# A nanobody against a Pacearchaeota glutaredoxin domain

The starting design is a 125-residue nanobody that lays its CDR3 along a strand of a glutaredoxin domain-containing protein from Candidatus Pacearchaeota.

Target sequence: MKIALYSIPNCIHAEAFKIFLKKNNLPHKEIKINNENIHELRKLSFQDKISILKVTKSHGITIFTGFNEYSLNLNIIEHIKKYNPKIRT

Starting nanobody: QVQLVESGGGSVQAGGSLRLSCAASGYSLSNYNMGWFRQAPGKEREGVAALSTRGGSTYYADSVKGRFTVSLDNAKNTVYLQMNSLKPEDTALYYCAAQPLGVITIDADAPGAYWGQGTQVTVSA

Predicted complex (target, then binder):
């Protein structure tokens, strides 16, 4: 599992993503969005005003457009528990 | 509650085309992102295509890029999968799935998704 955060400056969603990732001890790469790379954000989402989290697994990619803890818990935390039972809380 | 019904499956010779439909009831598809998945006998389920219904962004598995196209008809509350240049390895039970807005995935482990019952596609050599 590889996690990349595409963070817009001063974005409440970016901060929420970081808090969630830190709380759950999830290593990630941060791509800070600026005028030179904002086109990469547009390719991953239709919106260029919201931060995204890109999760890459062996069988696919999941993109979260904006922070939603319910969706993150289901798609990340419950996945980790299912495939790595030793990481249970 | 989202209820999803797939249709349009069938048998076709290699090189042929099929269009699958996924009709939703209970809720508008504009409140979900949609995905197509497939499972061949004895294999794990795999993601095929995904659509951001409000943004229009699409994602495809490498095995179907250039051959399959996902689309949405808001008026009919239906998502389509146009499958062209079909190969025998495309033989599978095809499912549509609905995810909450903010999640777009071709990952077969799509927990919390609402799933249809599937439609069979069989491609003969």
């Amino acid at each position: 599992m590889k996690i990349a955060l595409y963070s817009i400056p001063n974005c409440i969603h970016a901060e929420a993503f970081k808090i969630f990732l830190k709380k759950n001890n999830l290593p990630h790469k941060e791509i800070k969005i600026n005028n030179e790379n904002i086109h990469e954000l547009r390719k991953l989402s239709f919106q260029d005003k919201i931060s995204i989290l890109k999760v890459t697994k062996s069988h696919g990619i999941t993109i979260f457009t904006g922070f939603n803890e319910y969706s993150l818990n289901l798609n990340i935390i419950e996945h980790i528990k299912k495939y790595n039972p030793k990481i249970r809380t | 509650q989202v209820q999803l019904v797939e249709s349009g499956g069938g048998s076709v010779q290699a090189g042929g085309s099929l269009r699958l439909s996924c009709a939703a009831s209970g809720y508008s598809l504009s409140n979900y992102n949609m995905g197509w998945f497939r499972q061949a006998p004895g294999k794990e389920r795999e993601g095929v295509a995904a659509l951001s219904t409000r943004g229009g962004s699409t994602y495809y598995a490498d095995s179907v890029k250039g051959r399959f196209t996902v689309s949405l008809d808001n008026a009919k509350n239906t998502v389509y999968l146009q499958m062209n240049s079909l190969k025998p390895e495309d033989t599978a039970l095809y499912y549509c799935a609905a995810q909450p807005l903010g999640v777009i995935t071709i990952d077969a482990d799509a927990p919390g998704a609402y799933w249809g019952q599937g439609t069979q596609v069989t491609v003969s050599a």

Numbering is sequential along each chain, with no antibody scheme. All structures and outcomes are computed rather than measured, each effect coming from a comparison of predicted interfaces.

The binder's Gly102, Ile104 and Ile106 pair backbone to backbone with the target's Thr65, Ile63 and Ile61. Between them, Val103 rests on target Phe64, and Thr105 hydrogen-bonds to target Thr62 and the Ile61 backbone. Further along CDR3, Asp107 forms a salt bridge with target Lys57, Asp109 meets target Tyr83, and Pro111 lies against target Leu74 and Asn75. From CDR2, Tyr59 hydrogen-bonds to the backbone of target Leu44.

Mutations always refer to the binder. Each design is built on the running best, initially this starting design.

## Ile106Asp

Under Ile106Asp, interaction with the target is predicted to be strongly disfavoured. The isoleucine pairs with the backbone of target Ile61, whereas the variant cannot be placed reliably. Aspartate is a poor strand former and costly to bury, so it plausibly unsettles the pairing.

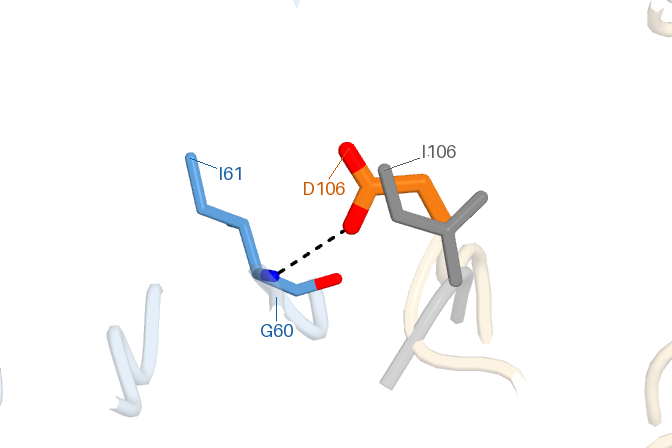
Ile106Asp beside target Gly60 and Ile61, with the old side chain gray, the new one orange and target residues blue. In every panel, a dashed line is a polar contact in that particular model; the text goes by what most predictions agree on, which may be fewer bonds.

## Asp109Leu + Gly112Asn

After Asp109Leu + Gly112Asn, the modelled binder holds on about as tightly as the running best, which stays in place. Position 109 trades its hydrogen bond to target Tyr83 for packing against target His59, His79 and Tyr83, perhaps an even exchange. Gly112 only grazes target Leu74, and the asparagine finds no lasting partner.

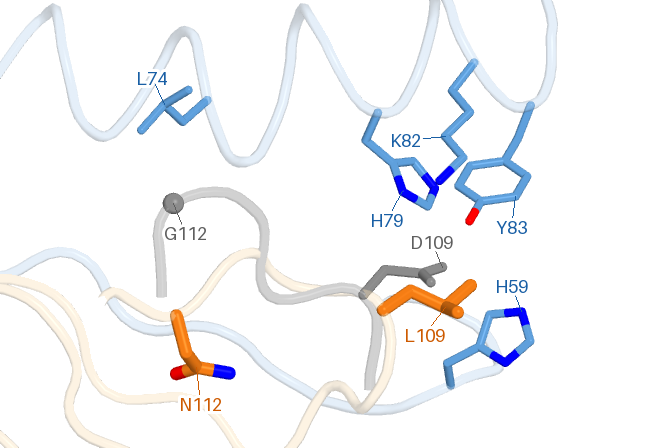
Asp109Leu + Gly112Asn with target His59, Leu74, His79, Lys82 and Tyr83.

## Tyr59Gly

The predicted outcome for Tyr59Gly is a loss against the running best. The hydrogen bond to target Leu44 disappears, and glycine merely brushes target Phe46. Binder Ala50 and Ile104 pick up packing on Phe46, but apparently too little to replace the missing side chain.

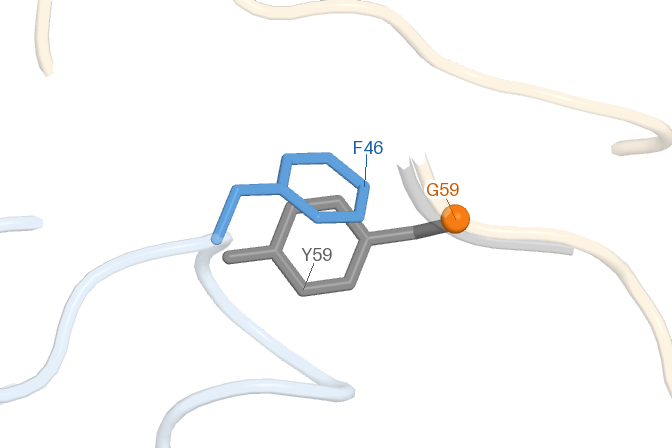
Tyr59Gly near target Phe46, with the old binder laid onto the new pose.

## Gly102Val + Asp107Gln

With Gly102Val + Asp107Gln, predicted affinity falls sharply, and no dependable pose emerges. Glutamine lacks the charge for the salt bridge to target Lys57, while valine adds a branched side chain where the backbone pairs with target Thr65. Either could be responsible.

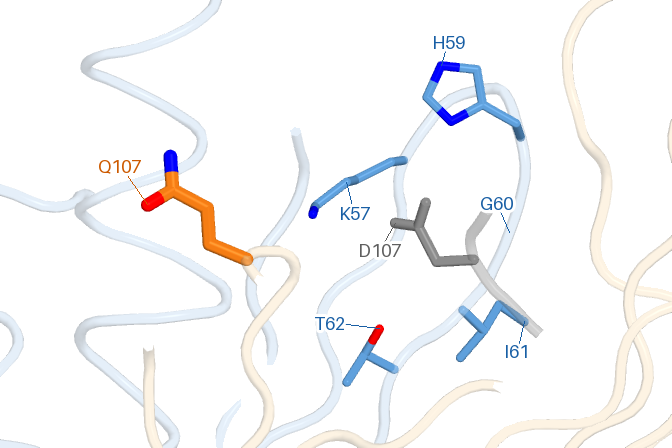
Asp107Gln with target Lys57 and His59 through Thr62, the variant laid onto the earlier design's pose.

## Pro100His + Gly102Phe

The Pro100His + Gly102Phe variant underperforms the running best in predicted binding, and its placement is uncertain. Pro100 has no steady target contact but may shape the loop, and phenylalanine may be too bulky or nonpolar beside target Thr65. The two effects cannot be separated.

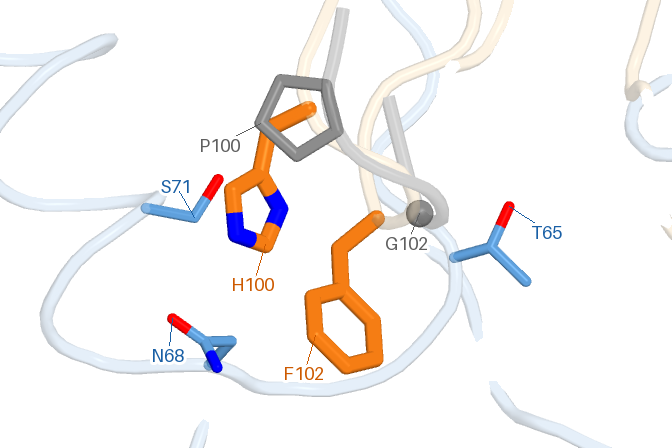
Pro100His + Gly102Phe with target Thr65, Asn68 and Ser71.

## Gly55Ile + Gly112Tyr

Under Gly55Ile + Gly112Tyr, the computed interaction is heavily disfavoured. The glycines, in CDR2 and CDR3, only skim target Phe46 and Leu74 respectively. With no trustworthy pose for the variant, the contacts do not explain the drop.

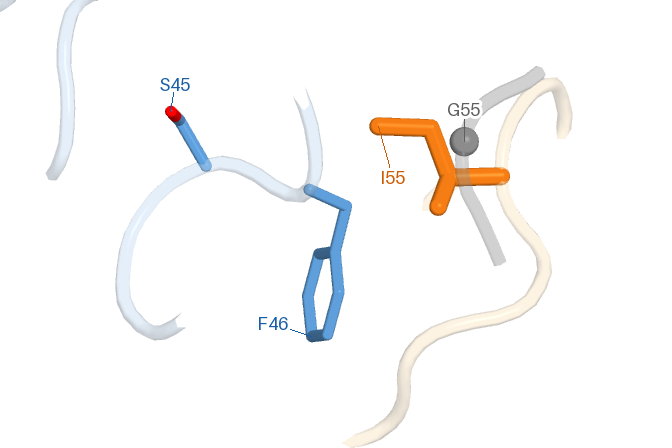
Gly55Ile beside target Ser45 and Phe46.

## Pro100Gln + Asp107His

After Pro100Gln + Asp107His, the binder is expected to hold on far more loosely than the running best, and its position is unresolved. Histidine cannot supply a negative charge to target Lys57, a plausible cause, though losing the proline may also matter.

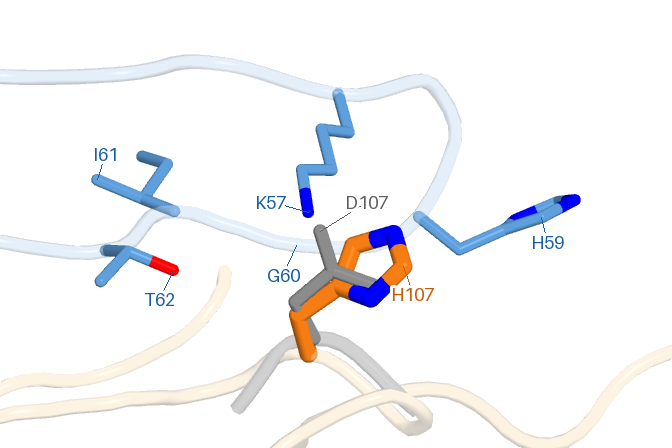
Asp107His with target Lys57, His59, Gly60, Ile61 and Thr62.

## Tyr59Arg

For Tyr59Arg, the computed outcome is a loss. The tyrosine that bonds to target Leu44 gives way to a flexible, positively charged side chain, and no convincing pose results. That charge may sit badly near the target's Leu44, Ile63 and Lys43.

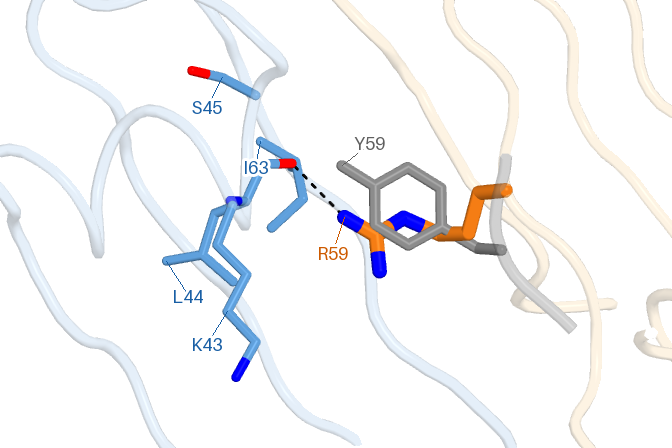
Tyr59Arg with target Lys43, Leu44, Ser45 and Ile63.

## Tyr59Leu

With Tyr59Leu, predicted affinity increases, and this design becomes the running best. Leucine gives up the hydrogen bond to target Leu44 and packs against target Ile63. Taken with glycine and arginine, this suggests that the position rewards a compact hydrophobic side chain more than a hydrogen-bond donor.

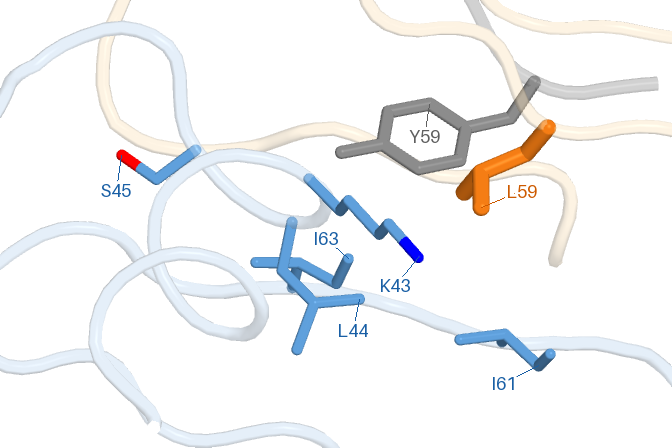
Tyr59Leu with target Lys43, Leu44, Ser45, Ile61 and Ile63.

## Pro111Gly

The modelled binding of Pro111Gly parallels the running best, so proline stays. Its ring packs against target Leu74 and Asn75, whereas glycine makes a backbone hydrogen bond to Asn75. One contact seems to compensate for the other.

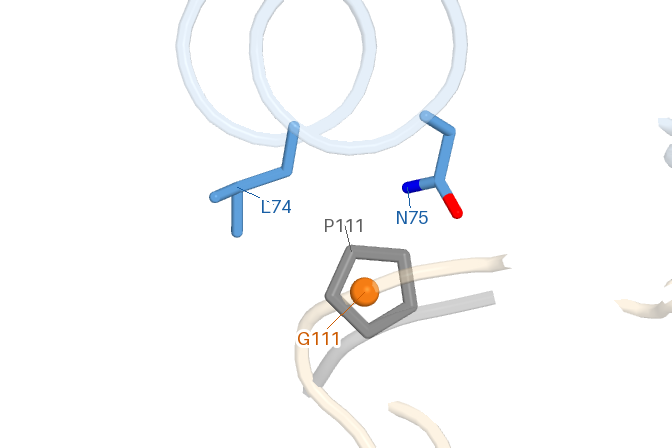
Pro111Gly beside target Leu74 and Asn75.

## Gly102Asp

Under Gly102Asp, the predicted interaction is favoured, and the mutation is carried forward. Aspartate keeps the backbone bond to target Thr65 while adding packing on target Asn68 and a hydrogen bond to target Ser71. A short polar side chain appears to suit these polar neighbours. Elsewhere, binder Asp107 and Asp109 gain hydrogen bonds to target His59, and binder Ser57 gains one to target Ser45.

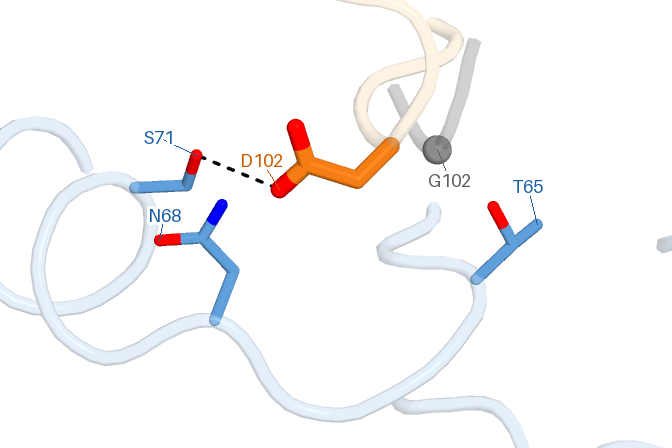
Gly102Asp with target Thr65, Asn68 and Ser71.

## Ala110Phe

After Ala110Phe, the modelled grip is about as tight as that of the running best, and alanine stays. Where alanine hardly reaches target Asn75, the ring packs on both it and Leu74. However, binder Pro111 loses its packing on Asn75 and binder Asp102 its bond to target Ser71, which may cancel the benefit.

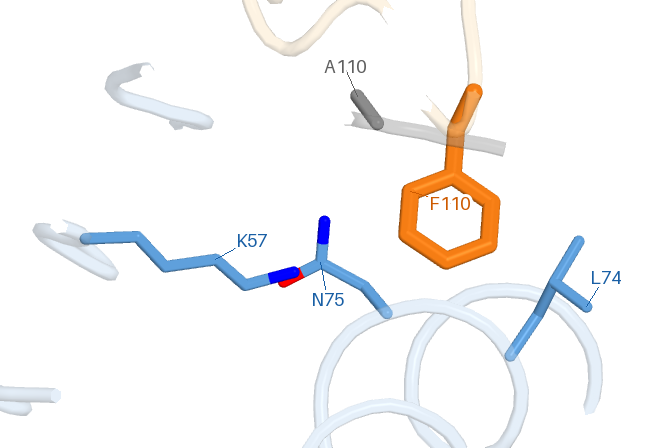
Ala110Phe with target Lys57, Leu74 and Asn75.

## Gly55Ala + Asp109Arg

The predicted outcome for Gly55Ala + Asp109Arg is a gain, and both join the running best. Arginine keeps a hydrogen bond and packing with target His59, and swaps the bond to target Tyr83 for packing, as suits a long side chain among aromatic rings. Alanine only brushes target Ser45 and Phe46. The contacts point toward arginine, but neither mutation is tested alone.

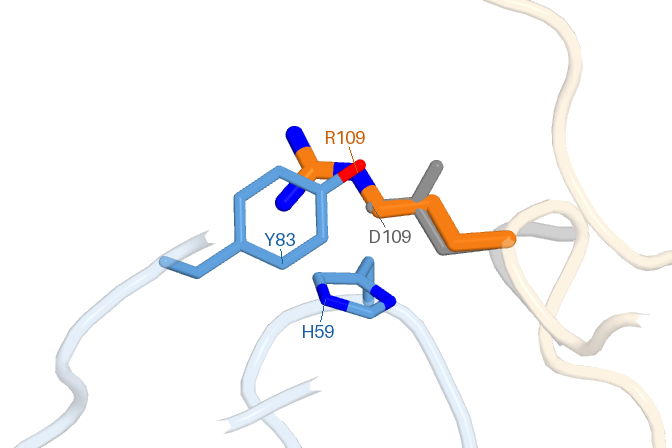
Asp109Arg beside target His59 and Tyr83.

## Arg54Leu + Ala55Tyr

With Arg54Leu + Ala55Tyr, affinity is expected to rise, and this pair is also carried forward. Tyrosine reaches beyond alanine's glancing contacts to pack on Gln47, in a target loop. Neither arginine nor leucine at 54 touches the target consistently. The new packing is a plausible explanation, though an indirect effect of leucine remains possible.

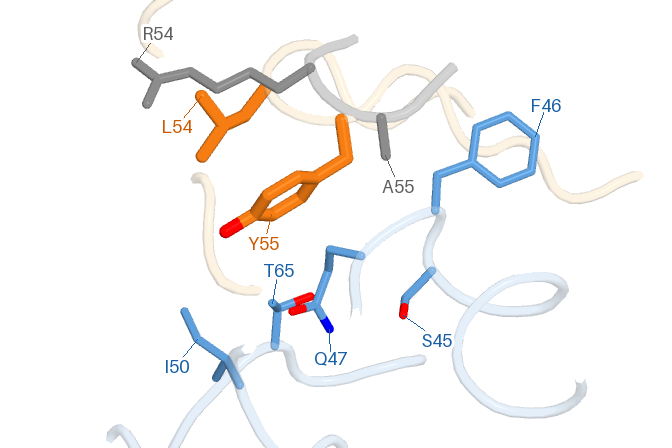
Arg54Leu + Ala55Tyr with target Ser45, Phe46, Gln47, Ile50 and Thr65.

## Asp107Ala

In predicted binding, Asp107Ala falls far short of the running best. Aspartate bridges to target Lys57 and packs on target Gly60, and with alanine the complex has no reliable arrangement. This single mutation suggests that the carboxylate is an anchor.

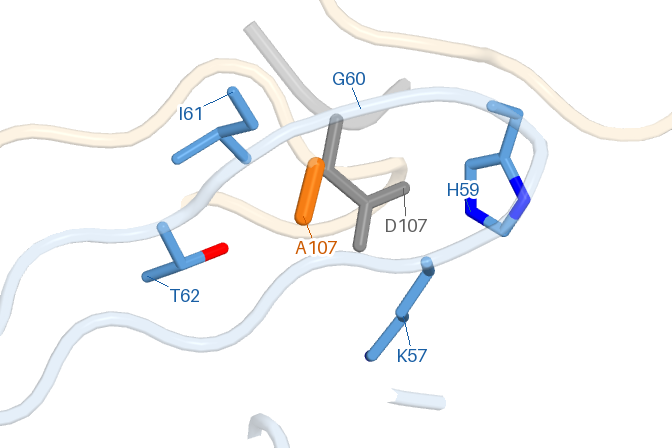
Asp107Ala with target Lys57, His59, Gly60, Ile61 and Thr62.

## Ser57Ile + Thr105Ile

Under Ser57Ile + Thr105Ile, the modelled interaction is strongly disfavoured. Binder Ser57 packs on target Ser45 and Phe46, and the hydroxyl-bearing Thr105 bonds to target Thr62 and the Ile61 backbone. Both isoleucines make only glancing contacts, and new contacts elsewhere do not compensate. Both sites may prefer small polar residues, but the blame cannot be divided.

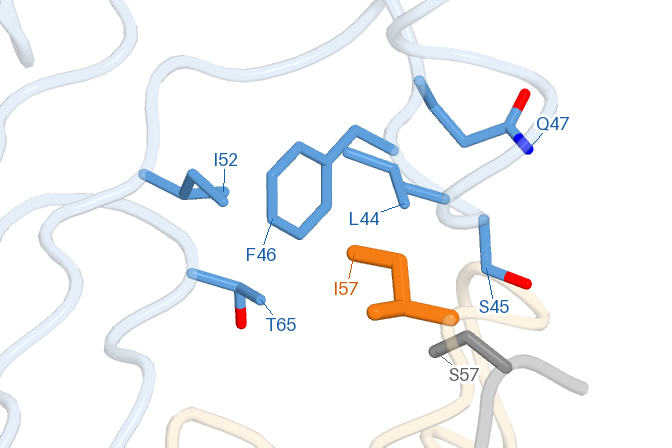
Ser57Ile with target Leu44, Ser45, Phe46, Gln47, Ile52 and Thr65.

## Tyr55His + Asp107Glu

After Tyr55His + Asp107Glu, the binder is predicted to hold on much more loosely than the running best. Histidine still packs on target Gln47. Glutamate touches target Lys57, His59 and Gly60 but loses the salt bridge despite keeping the charge. Its extra methylene probably misplaces the carboxylate, although histidine may share the cost.

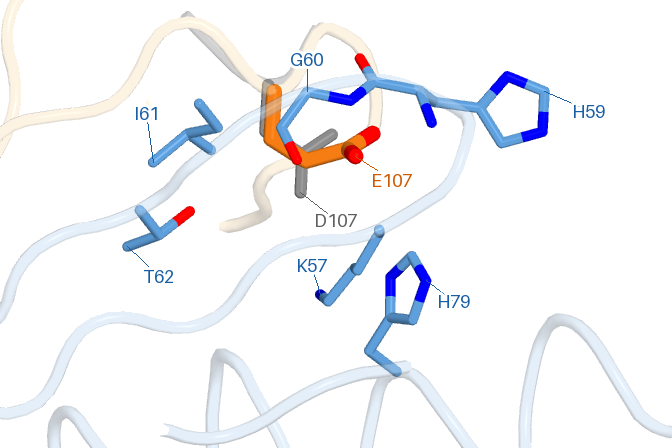
Asp107Glu with target Lys57, His59, Gly60, Ile61, Thr62 and His79.

## Asp107Arg

The computed outcome for Asp107Arg is a large loss, with no credible pose. A long, positive side chain replaces the salt-bridge partner of target Lys57, so repulsion and crowding are both likely.

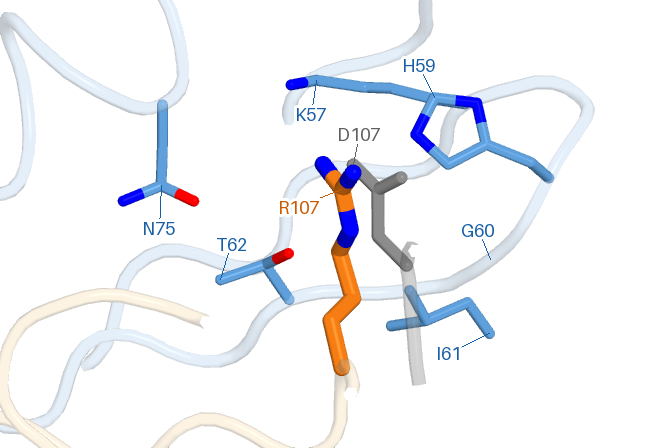
Asp107Arg with target Lys57, His59, Gly60, Ile61, Thr62 and Asn75.

## Arg109Gly + Pro111Gly

With Arg109Gly + Pro111Gly, predicted affinity decreases, leaving the running best unchanged. Position 109 loses its packing on target His59 and Tyr83, while Gly111 again trades packing for a backbone bond to target Asn75. Pro111Gly alone was neutral in an earlier background, which points to the missing arginine, though two glycines may also loosen the loop.

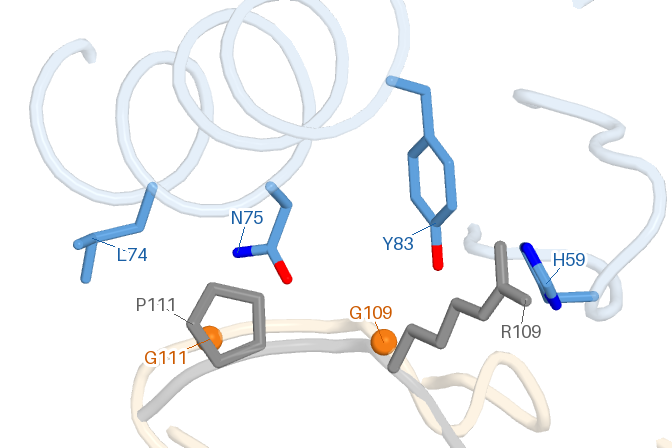
Arg109Gly + Pro111Gly with target His59, Leu74, Asn75 and Tyr83.

## Arg54Leu + Gly55Tyr + Tyr59Leu + Gly102Asp + Asp109Arg

The best design overall carries these five mutations. It is predicted to bind far better than the start, and its interface is modelled with confidence.

Final nanobody: QVQLVESGGGSVQAGGSLRLSCAASGYSLSNYNMGWFRQAPGKEREGVAALSTLYGSTLYADSVKGRFTVSLDNAKNTVYLQMNSLKPEDTALYYCAAQPLDVITIDARAPGAYWGQGTQVTVSA

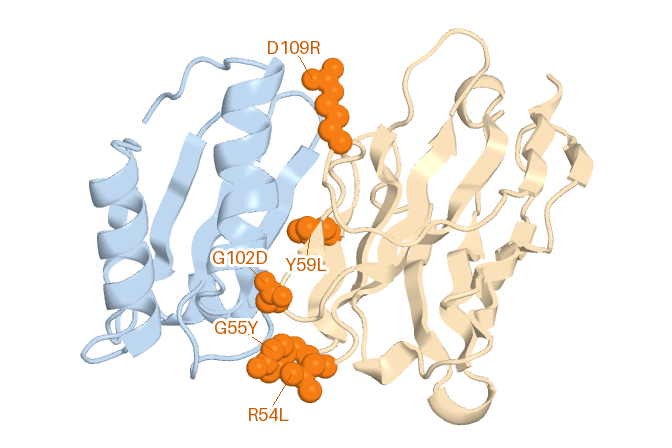
The final complex, with the target pale blue, the binder pale orange and side chains that differ from the start as orange spheres.

## What this target wants

The predictions favour a CDR3 that pairs with the target strand from Ile61 to Thr65 through binder positions 102, 104 and 106. Along it, they favour aspartate at 102 for target Asn68 and Ser71, and retaining Val103 against target Phe64, Thr105 against target Thr62, and the hydrophobic Ile106. Binder Asp107 looks especially demanding: every design replacing it fares far worse, suggesting that target Lys57 needs a short acidic partner.

Around this core, the predictions favour leucine at binder position 59, which finally rests on target Ile61. Tyr55 against target Gln47 and Arg109 against target His59 and Tyr83 also look useful, though each arrives with another mutation. Position 111 tolerates proline or glycine, and extra bulk at 110 brings no predicted gain.

The predictions argue against aspartate at 106, any tested substitute at 107, glycine or arginine at 59, and, less certainly, hydrophobic replacements at 57, 102 and 105.